Reading the interface between a nanobody and a Microvirga regulator

An asparagine sits on one of the target's helices, offering an amide that can both donate and accept hydrogen bonds. The target is a helix-turn-helix transcriptional regulator from Microvirga, possibly just one domain of it, and the binder is a 115-residue nanobody.

Target sequence: MMLTHQKLWQAIDTVAENCSLTASGLARKCGLDATTFNASKRISPDGRERWPSTETLSKVLEVAGMDLVAFGELVNSLPENPKPQPQKRRREIVQEAAKA

Starting nanobody: QVQLQESGGGLVQAGGSLRLSCAVSGITLSTVNLYWYRQAPGKQRELVAIILKNGLTRYADSAKGRFTISRDNTKNTVYLQMDNLKPEDTAVYYCNAFTRSGNYWGQGTQVTVSS

Backbone model:
Amino acid sequence: MMLTHQKLWQAIDTVAENCSLTASGLARKCGLDATTFNASKRISPDGRERWPSTETLSKVLEVAGMDLVAFGELVNSLPENPKPQPQKRRREIVQEAAKA
Amino acid sequence: QVQLQESGGGLVQAGGSLRLSCAVSGITLSTVNLYWYRQAPGKQRELVAIILKNGLTRYADSAKGRFTISRDNTKNTVYLQMDNLKPEDTAVYYCNAFTRSGNYWGQGTQVTVSS
Repeated sequence: MMLTHQKLWQAIDTVAENCSLTASGLARKCGLDATTFNASKRISPDGRERWPSTETLSKVLEVAGMDLVAFGELVNSLPENPKPQPQKRRREIVQEAAKA
Repeated sequence: QVQLQESGGGLVQAGGSLRLSCAVSGITLSTVNLYWYRQAPGKQRELVAIILKNGLTRYADSAKGRFTISRDNTKNTVYLQMDNLKPEDTAVYYCNAFTRSGNYWGQGTQVTVSS
């Protein structure tokens, strides 16, 4: 199985979820800016894929208490070609955030 | 439909032992990796132990030497044997299966270790 940009970020999202953390919560636990794992930071404005550094990944695994074997098996459990993610009702979520 | 159900939690004195069970339905244990997580009040949920589909096991540092994960494929059940329990092991313990079809969690079982 090849590690892809999509699978790596999905794995990081799964780590956060399994640790009962938001993406910003995981970033803060890693000692990083709270927006580091935001979806908007994963692809640059010109369409280039942005991968987390190896150092960042190491911090994620430390927070999760995972070694590389455990992380690799988590990655191998991801869908091969995930369908478009079940969209939260984006309009409703954006309207809720705008009210805050 | 995949369901996970933990049991075996309770109150135990420090130094004691408990065995947790995770009864699994809707999937075959030998096809999935299974995880034990725990969450104490006010803390993030943390990984405790893993049994991989190929039978290999992995442990968090806090669990090594005291906890043993195992499975019985004929009963479709995963176990966590917890020995030499300490007050800091007090938490709700969760069974988790992360699979291509979904990320499945049990409801949790409370373990309380008194000093």

Numbering runs sequentially along each chain, with no antibody scheme. All structures and binding effects here are computed, not measured, and may be mistaken.

That asparagine is the target's N18. At the start, the binder's Y37, R45, N103 and W105 gather around it, while the binder's CDR loops also reach a helix running from the target's V69 to S77. Each trial makes one or more swaps in the incumbent, the best design so far.

1. What do L29→I, V32→N, L52→F and R100→N do together? In CDR1, L29 and V32 have no lasting contact with the target. L52 in CDR2 rests against the target's E73, and R100 in CDR3 forms a salt bridge with E80 and hydrogen bonds to the backbone of N76 and S77. The variant outperforms the start in silico and becomes the incumbent. F52 spreads over V69, A70 and E73, N100 keeps only the backbone bond to S77, and the binder's N103 gains a hydrogen bond to E17. The CDR1 replacements still make no steady contact. The ring's wider coverage may help, but no swap can be credited alone.

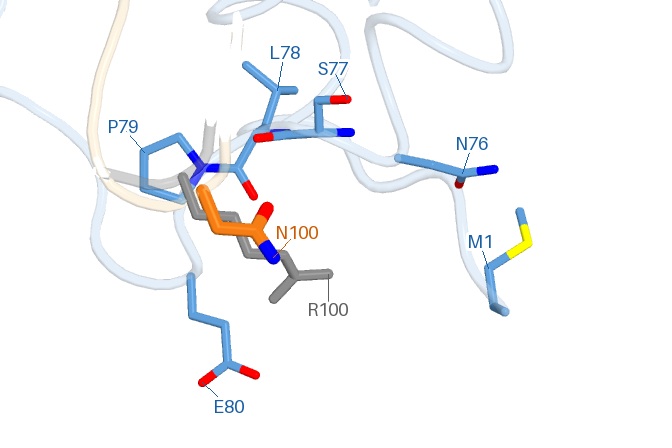
R100→N beside the target's N76, S77 and E80, with the old side chain gray, the new one orange and target residues blue. These views use one predicted model apiece and draw its polar contacts as dashes; the description keeps to bonds found in a majority of the models.

2. How does the design respond to N33→R, F52→V, R58→I and N100→V? N33 in CDR1 hydrogen bonds to the target's E73, and R58 in CDR2 forms a salt bridge with D67 while leaning on V69. F52 and N100 hold the contacts just described. By the model, this variant is far less likely to bind, and it cannot be placed reliably on the target. Several attachments to the same helix change at once, so the blame cannot be divided.

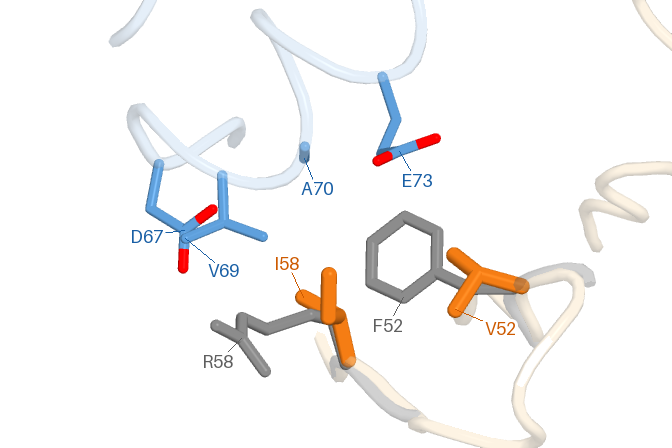
F52→V and R58→I, overlaid on the incumbent's pose near the target's D67, V69, A70 and E73.

3. What happens with F98→S? This CDR3 phenylalanine lies against the target's T14, L74, S77 and L78. The modelled interaction gets weaker, and F98 stays. Serine makes a backbone hydrogen bond to S77 but gives up the ring's packing. A small polar side chain probably leaves this largely nonpolar patch poorly covered.

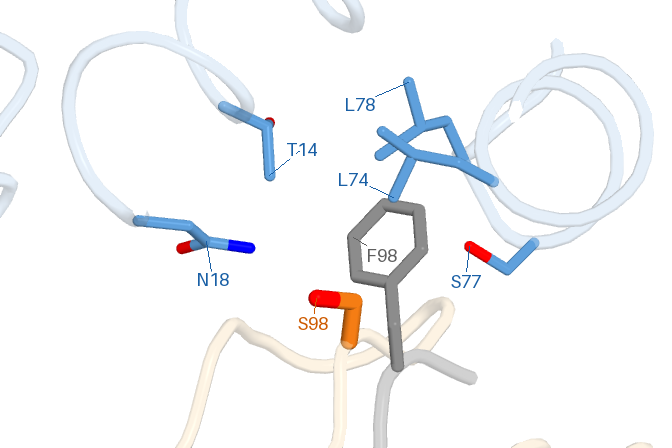
F98→S among the target's T14, L74, S77 and L78.

4. Where do I29→V, L34→M, F98→R and N100→S lead? The CDR1 residues I29 and L34 have no steady partner on the target, while F98 covers the patch around L74 and N100 bonds to the S77 backbone. The set is predicted to weaken binding sharply, and no trustworthy pose emerges. A charged arginine among the target's leucines is a plausible cause, though it is not tested alone.

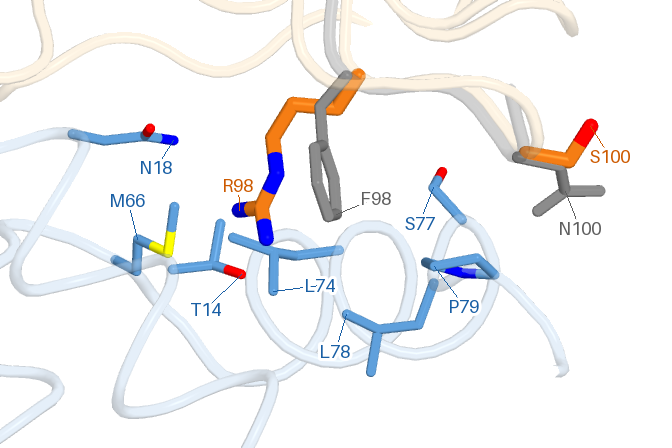
F98→R and N100→S, superposed on the incumbent's pose by the target's T14, L74, S77 and L78.

5. What is the effect of R58→A? The arginine pairs with the target's D67 and touches V69. The variant underperforms badly in silico, with its position on the target left uncertain. Alanine has neither the charge nor the reach for those contacts, which suggests that R58 anchors this edge of the interface.

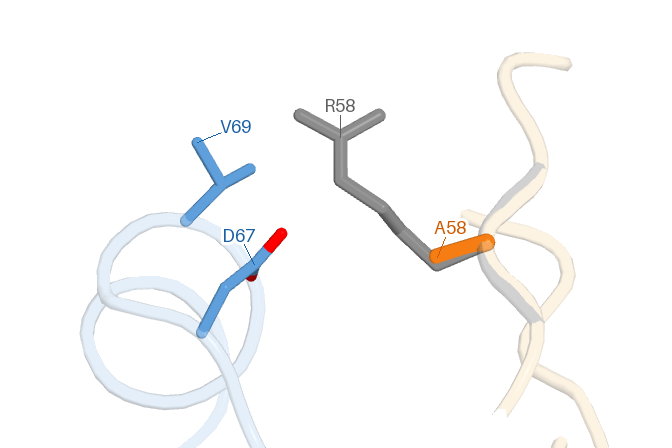
R58→A, overlaid on the incumbent's pose with the target's D67 and V69.

6. How does N33→I fare? The asparagine's amide hydrogen bonds to the target's E73. Predicted binding is much worse, and the model finds no convincing arrangement of the pair. Isoleucine is similar in size, but its side chain cannot donate a hydrogen bond, so it probably leaves the glutamate facing a greasy surface.

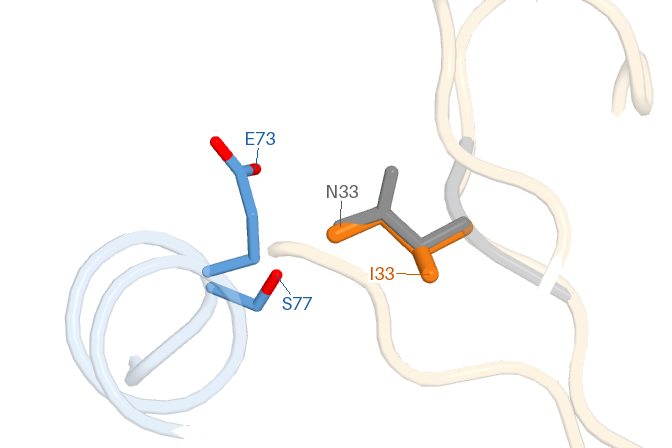
N33→I, laid on the incumbent's pose next to the target's E73 and S77.

7. What comes of N33→D, F52→D, N96→D and N100→G? N33 and F52 both meet the target's E73, N96 in CDR3 grazes N18, and N100 bonds to S77. The modelled interaction gets far weaker, without a dependable pose. Aspartates at 33 and 52 would put negative charge beside E73, so repulsion is a reasonable guess, although the other swaps may contribute.

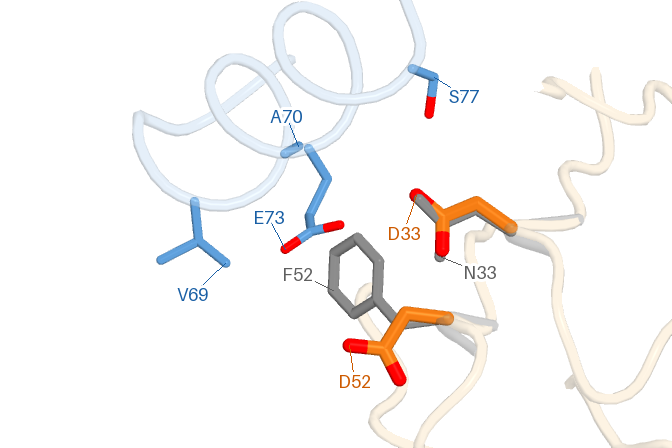
F52→D and N33→D, overlaid on the incumbent's pose near the target's V69, A70, E73 and S77.

8. What about Y35→E, R58→D, F98→L and N100→D? Y35 in CDR1 only brushes the target's L74. R58 pairs with D67, F98 covers the nonpolar patch and N100 holds the S77 backbone. This combination is predicted to bind far worse, and the model cannot settle on a placement. Reversing the charge opposite D67 looks costly, given trial 5. With so much else changed, little can be learned about leucine at 98.

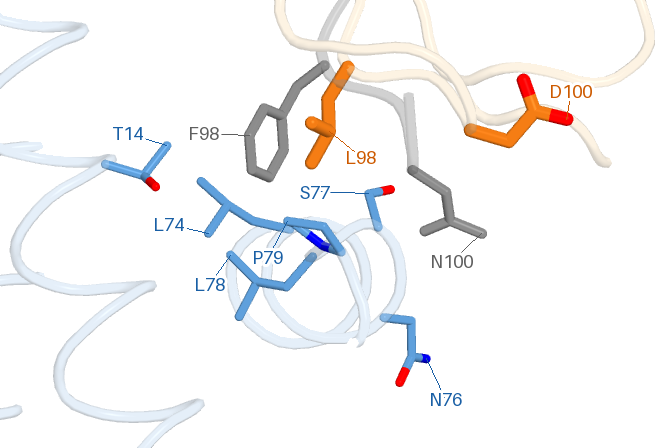
F98→L and N100→D, superposed on the incumbent's pose by the target's T14, L74, S77 and P79.

9. What does I50→P do? This isoleucine at the start of CDR2 sits against the target's A70. The swap is predicted to strengthen binding, and the variant becomes the incumbent. Proline makes no steady contact with the target, so the contacts do not explain the gain. Its rigid ring might influence how CDR2 sits, but that is speculation.

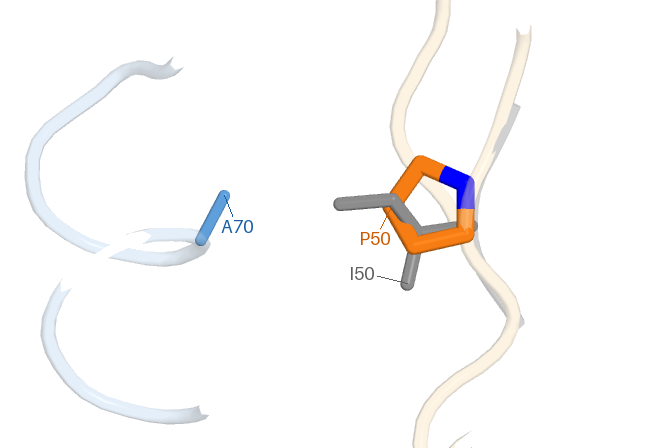
I50→P opposite the target's A70.

10. How does T99→M play out? T99, in CDR3, has only a glancing contact with the target's S77. In silico, the variant underperforms by a wide margin. Methionine touches S77 just as lightly, and the neighboring F98 even gains a backbone hydrogen bond to it. The contacts offer no explanation, though the branched threonine may help shape the loop.

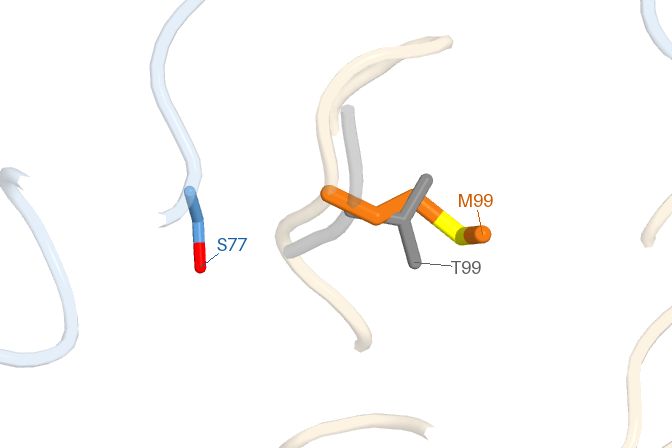
T99→M near the target's S77, with the earlier binder laid onto the new pose.

11. What follows from Y35→W, L56→T, F98→Y and T99→K? Y35, L56 in CDR2 and T99 lightly touch the target's L74, V69 and S77 respectively, and F98 covers its usual patch. The model rates this variant much less likely to bind. The pose shifts: W35 bonds to the backbone of A64 and G65, Y98 bonds to N18, T56 loses touch, and F52 picks up G65, M66 and D67. Meanwhile the framework residues Y37, Q44 and R45 lose hydrogen bonds to the target's N18, V63 and C19. The bulkier side chains may pull the binder out of register, with the new contacts failing to repay the old.

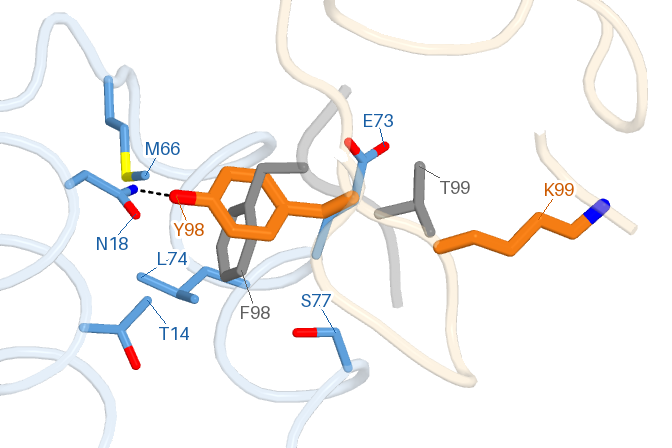
F98→Y and T99→K near the target's N18, M66, L74 and S77, with the earlier binder laid onto the new pose.

12. What does N100→D do by itself? The asparagine's main chain hydrogen bonds to that of the target's S77. Binding is predicted to be far weaker. The pose moves, D100 merely skims S77 and P79, and the binder's N33 loses its bond to E73. Aspartate has almost the same shape as asparagine, so the likely trouble is negative charge near the target's E73 and E80.

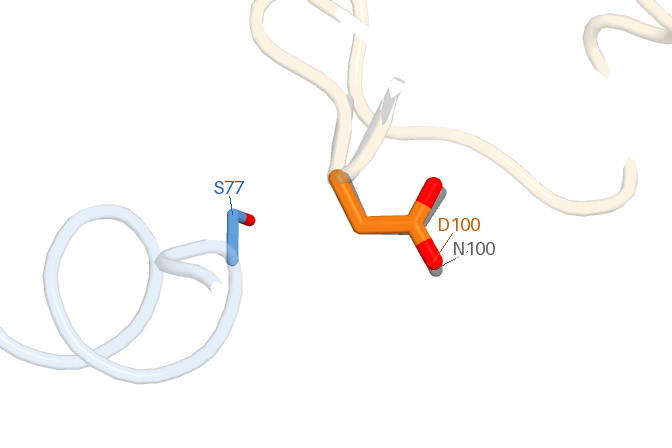
N100→D by the target's S77, with the earlier binder laid onto the new pose.

13. What happens with F98→V? The ring still lies against the target's T14, L74, S77 and L78. This variant is predicted to bind better and takes over as the incumbent. Valine keeps the packing against T14 and L74 and adds a backbone hydrogen bond to S77. The binder's N33 gains a bond to the E73 backbone and Q39 gains one to S20, while R45 now bonds to S20 through its backbone and Q44 lets go of V63. Serine also bonded to S77 in trial 3, so valine's advantage is probably that it is compact yet still nonpolar.

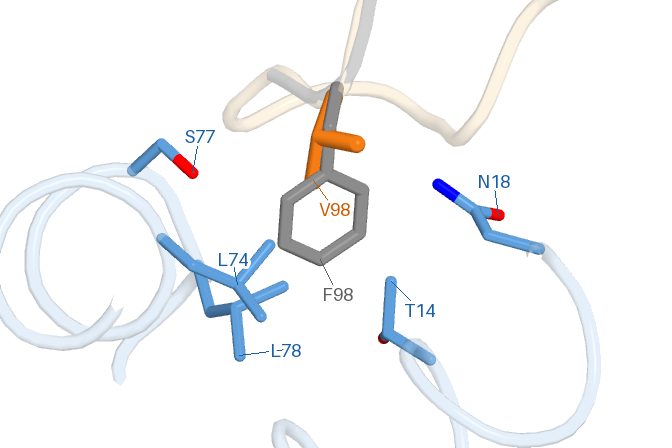
F98→V among the target's T14, L74, S77 and L78, with the earlier binder laid onto the new pose.

14. How does the interface take N33→F? The asparagine now hydrogen bonds to both the side chain and the backbone of the target's E73. The modelled interaction gets much weaker, and no reliable complex is predicted. Like isoleucine, phenylalanine cannot replace the amide's bonding, and its bulk may add crowding.

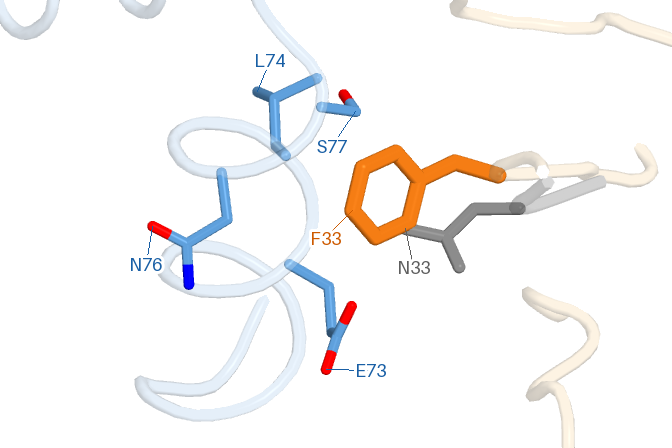
N33→F, overlaid on the incumbent's pose beside the target's E73, L74 and S77.

15. What is the result of N103→S? This CDR3 asparagine hydrogen bonds to the target's E17 and N18. The swap is predicted to weaken binding greatly. Serine only just reaches N18, and the losses spread: the binder's N33 drops a bond to E73, V98 drops its bond to S77, and R45 no longer presses against N18. Serine is probably too short to bridge E17 and N18, loosening the wider fit.

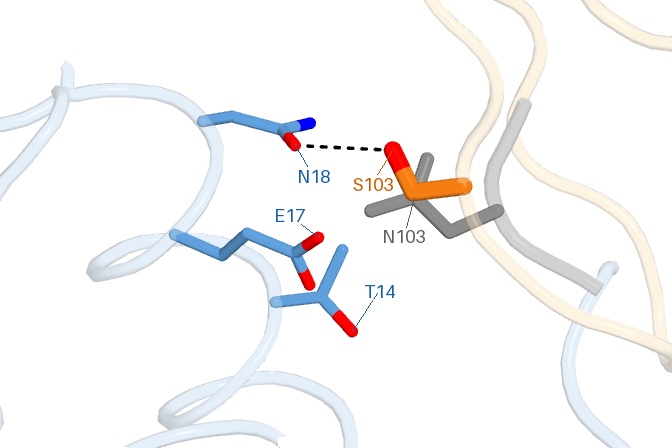
N103→S facing the target's T14, E17 and N18.

16. What do N33→Q, Y35→H, F52→W and N103→G do as a group? N33 bonds to the target's E73, Y35 brushes L74, F52 rests on A70 and E73, and N103 bonds to E17 and N18. The variant underperforms heavily in silico and has no credible pose. Losing the amide at 103 could be enough, given trial 15, so the other swaps cannot be judged individually.

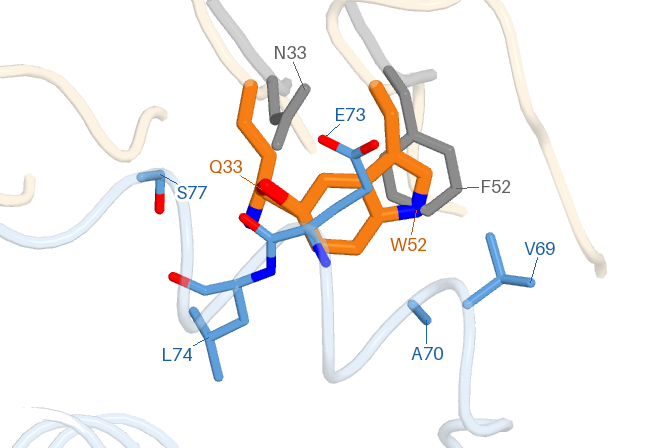
F52→W and N33→Q, superposed on the incumbent's pose near the target's V69, A70, E73 and L74.

The best design overall is the one from trial 13, carrying L29→I, V32→N, I50→P, L52→F, F98→V and R100→N. It is predicted to bind far better than the start, and the model is confident in its interface.

Final nanobody: QVQLQESGGGLVQAGGSLRLSCAVSGITISTNNLYWYRQAPGKQRELVAPIFKNGLTRYADSAKGRFTISRDNTKNTVYLQMDNLKPEDTAVYYCNAVTNSGNYWGQGTQVTVSS

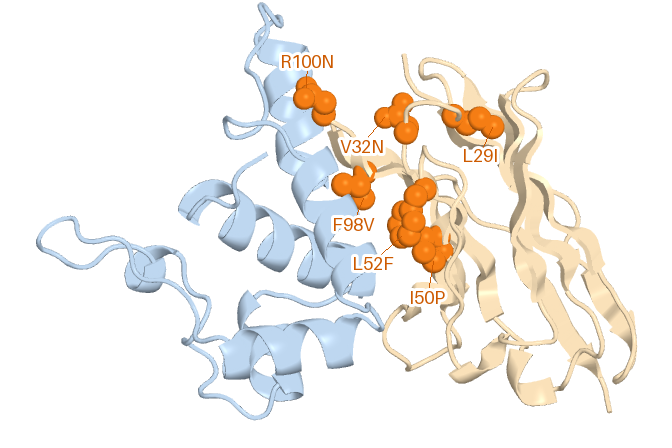
The final complex, with the target pale blue, the binder pale orange and the side chains that differ from the start as orange spheres.

For this target, the predictions favor a binder that grips both the N18 region and the helix carrying E73. The target's N18 is surrounded by the binder's Y37, R45, N96, N103 and W105, with the amide of N103 also reaching E17 and the framework's Q39, Q44 and R45 holding the loop from C19 to L21. Of these, only 103 is tested alone, and asparagine is preferred to serine.

Along the other helix, the predictions favor asparagine at binder position 33 for the target's E73, arginine at 58 for D67, and a compact nonpolar valine at 98 for T14 and L74. A neutral asparagine at 100 suits the backbone bond to S77. Phenylalanine at 52 covers A70 and E73, though its benefit is never isolated, and proline at 50 and threonine at 99 are preferred for reasons the contacts do not reveal. The changes to avoid, by the model, are nonpolar side chains at 33, loss of the arginine at 58, serine at 98 or 103, methionine at 99, and negative charge at 100 or, less certainly, elsewhere along this acidic face.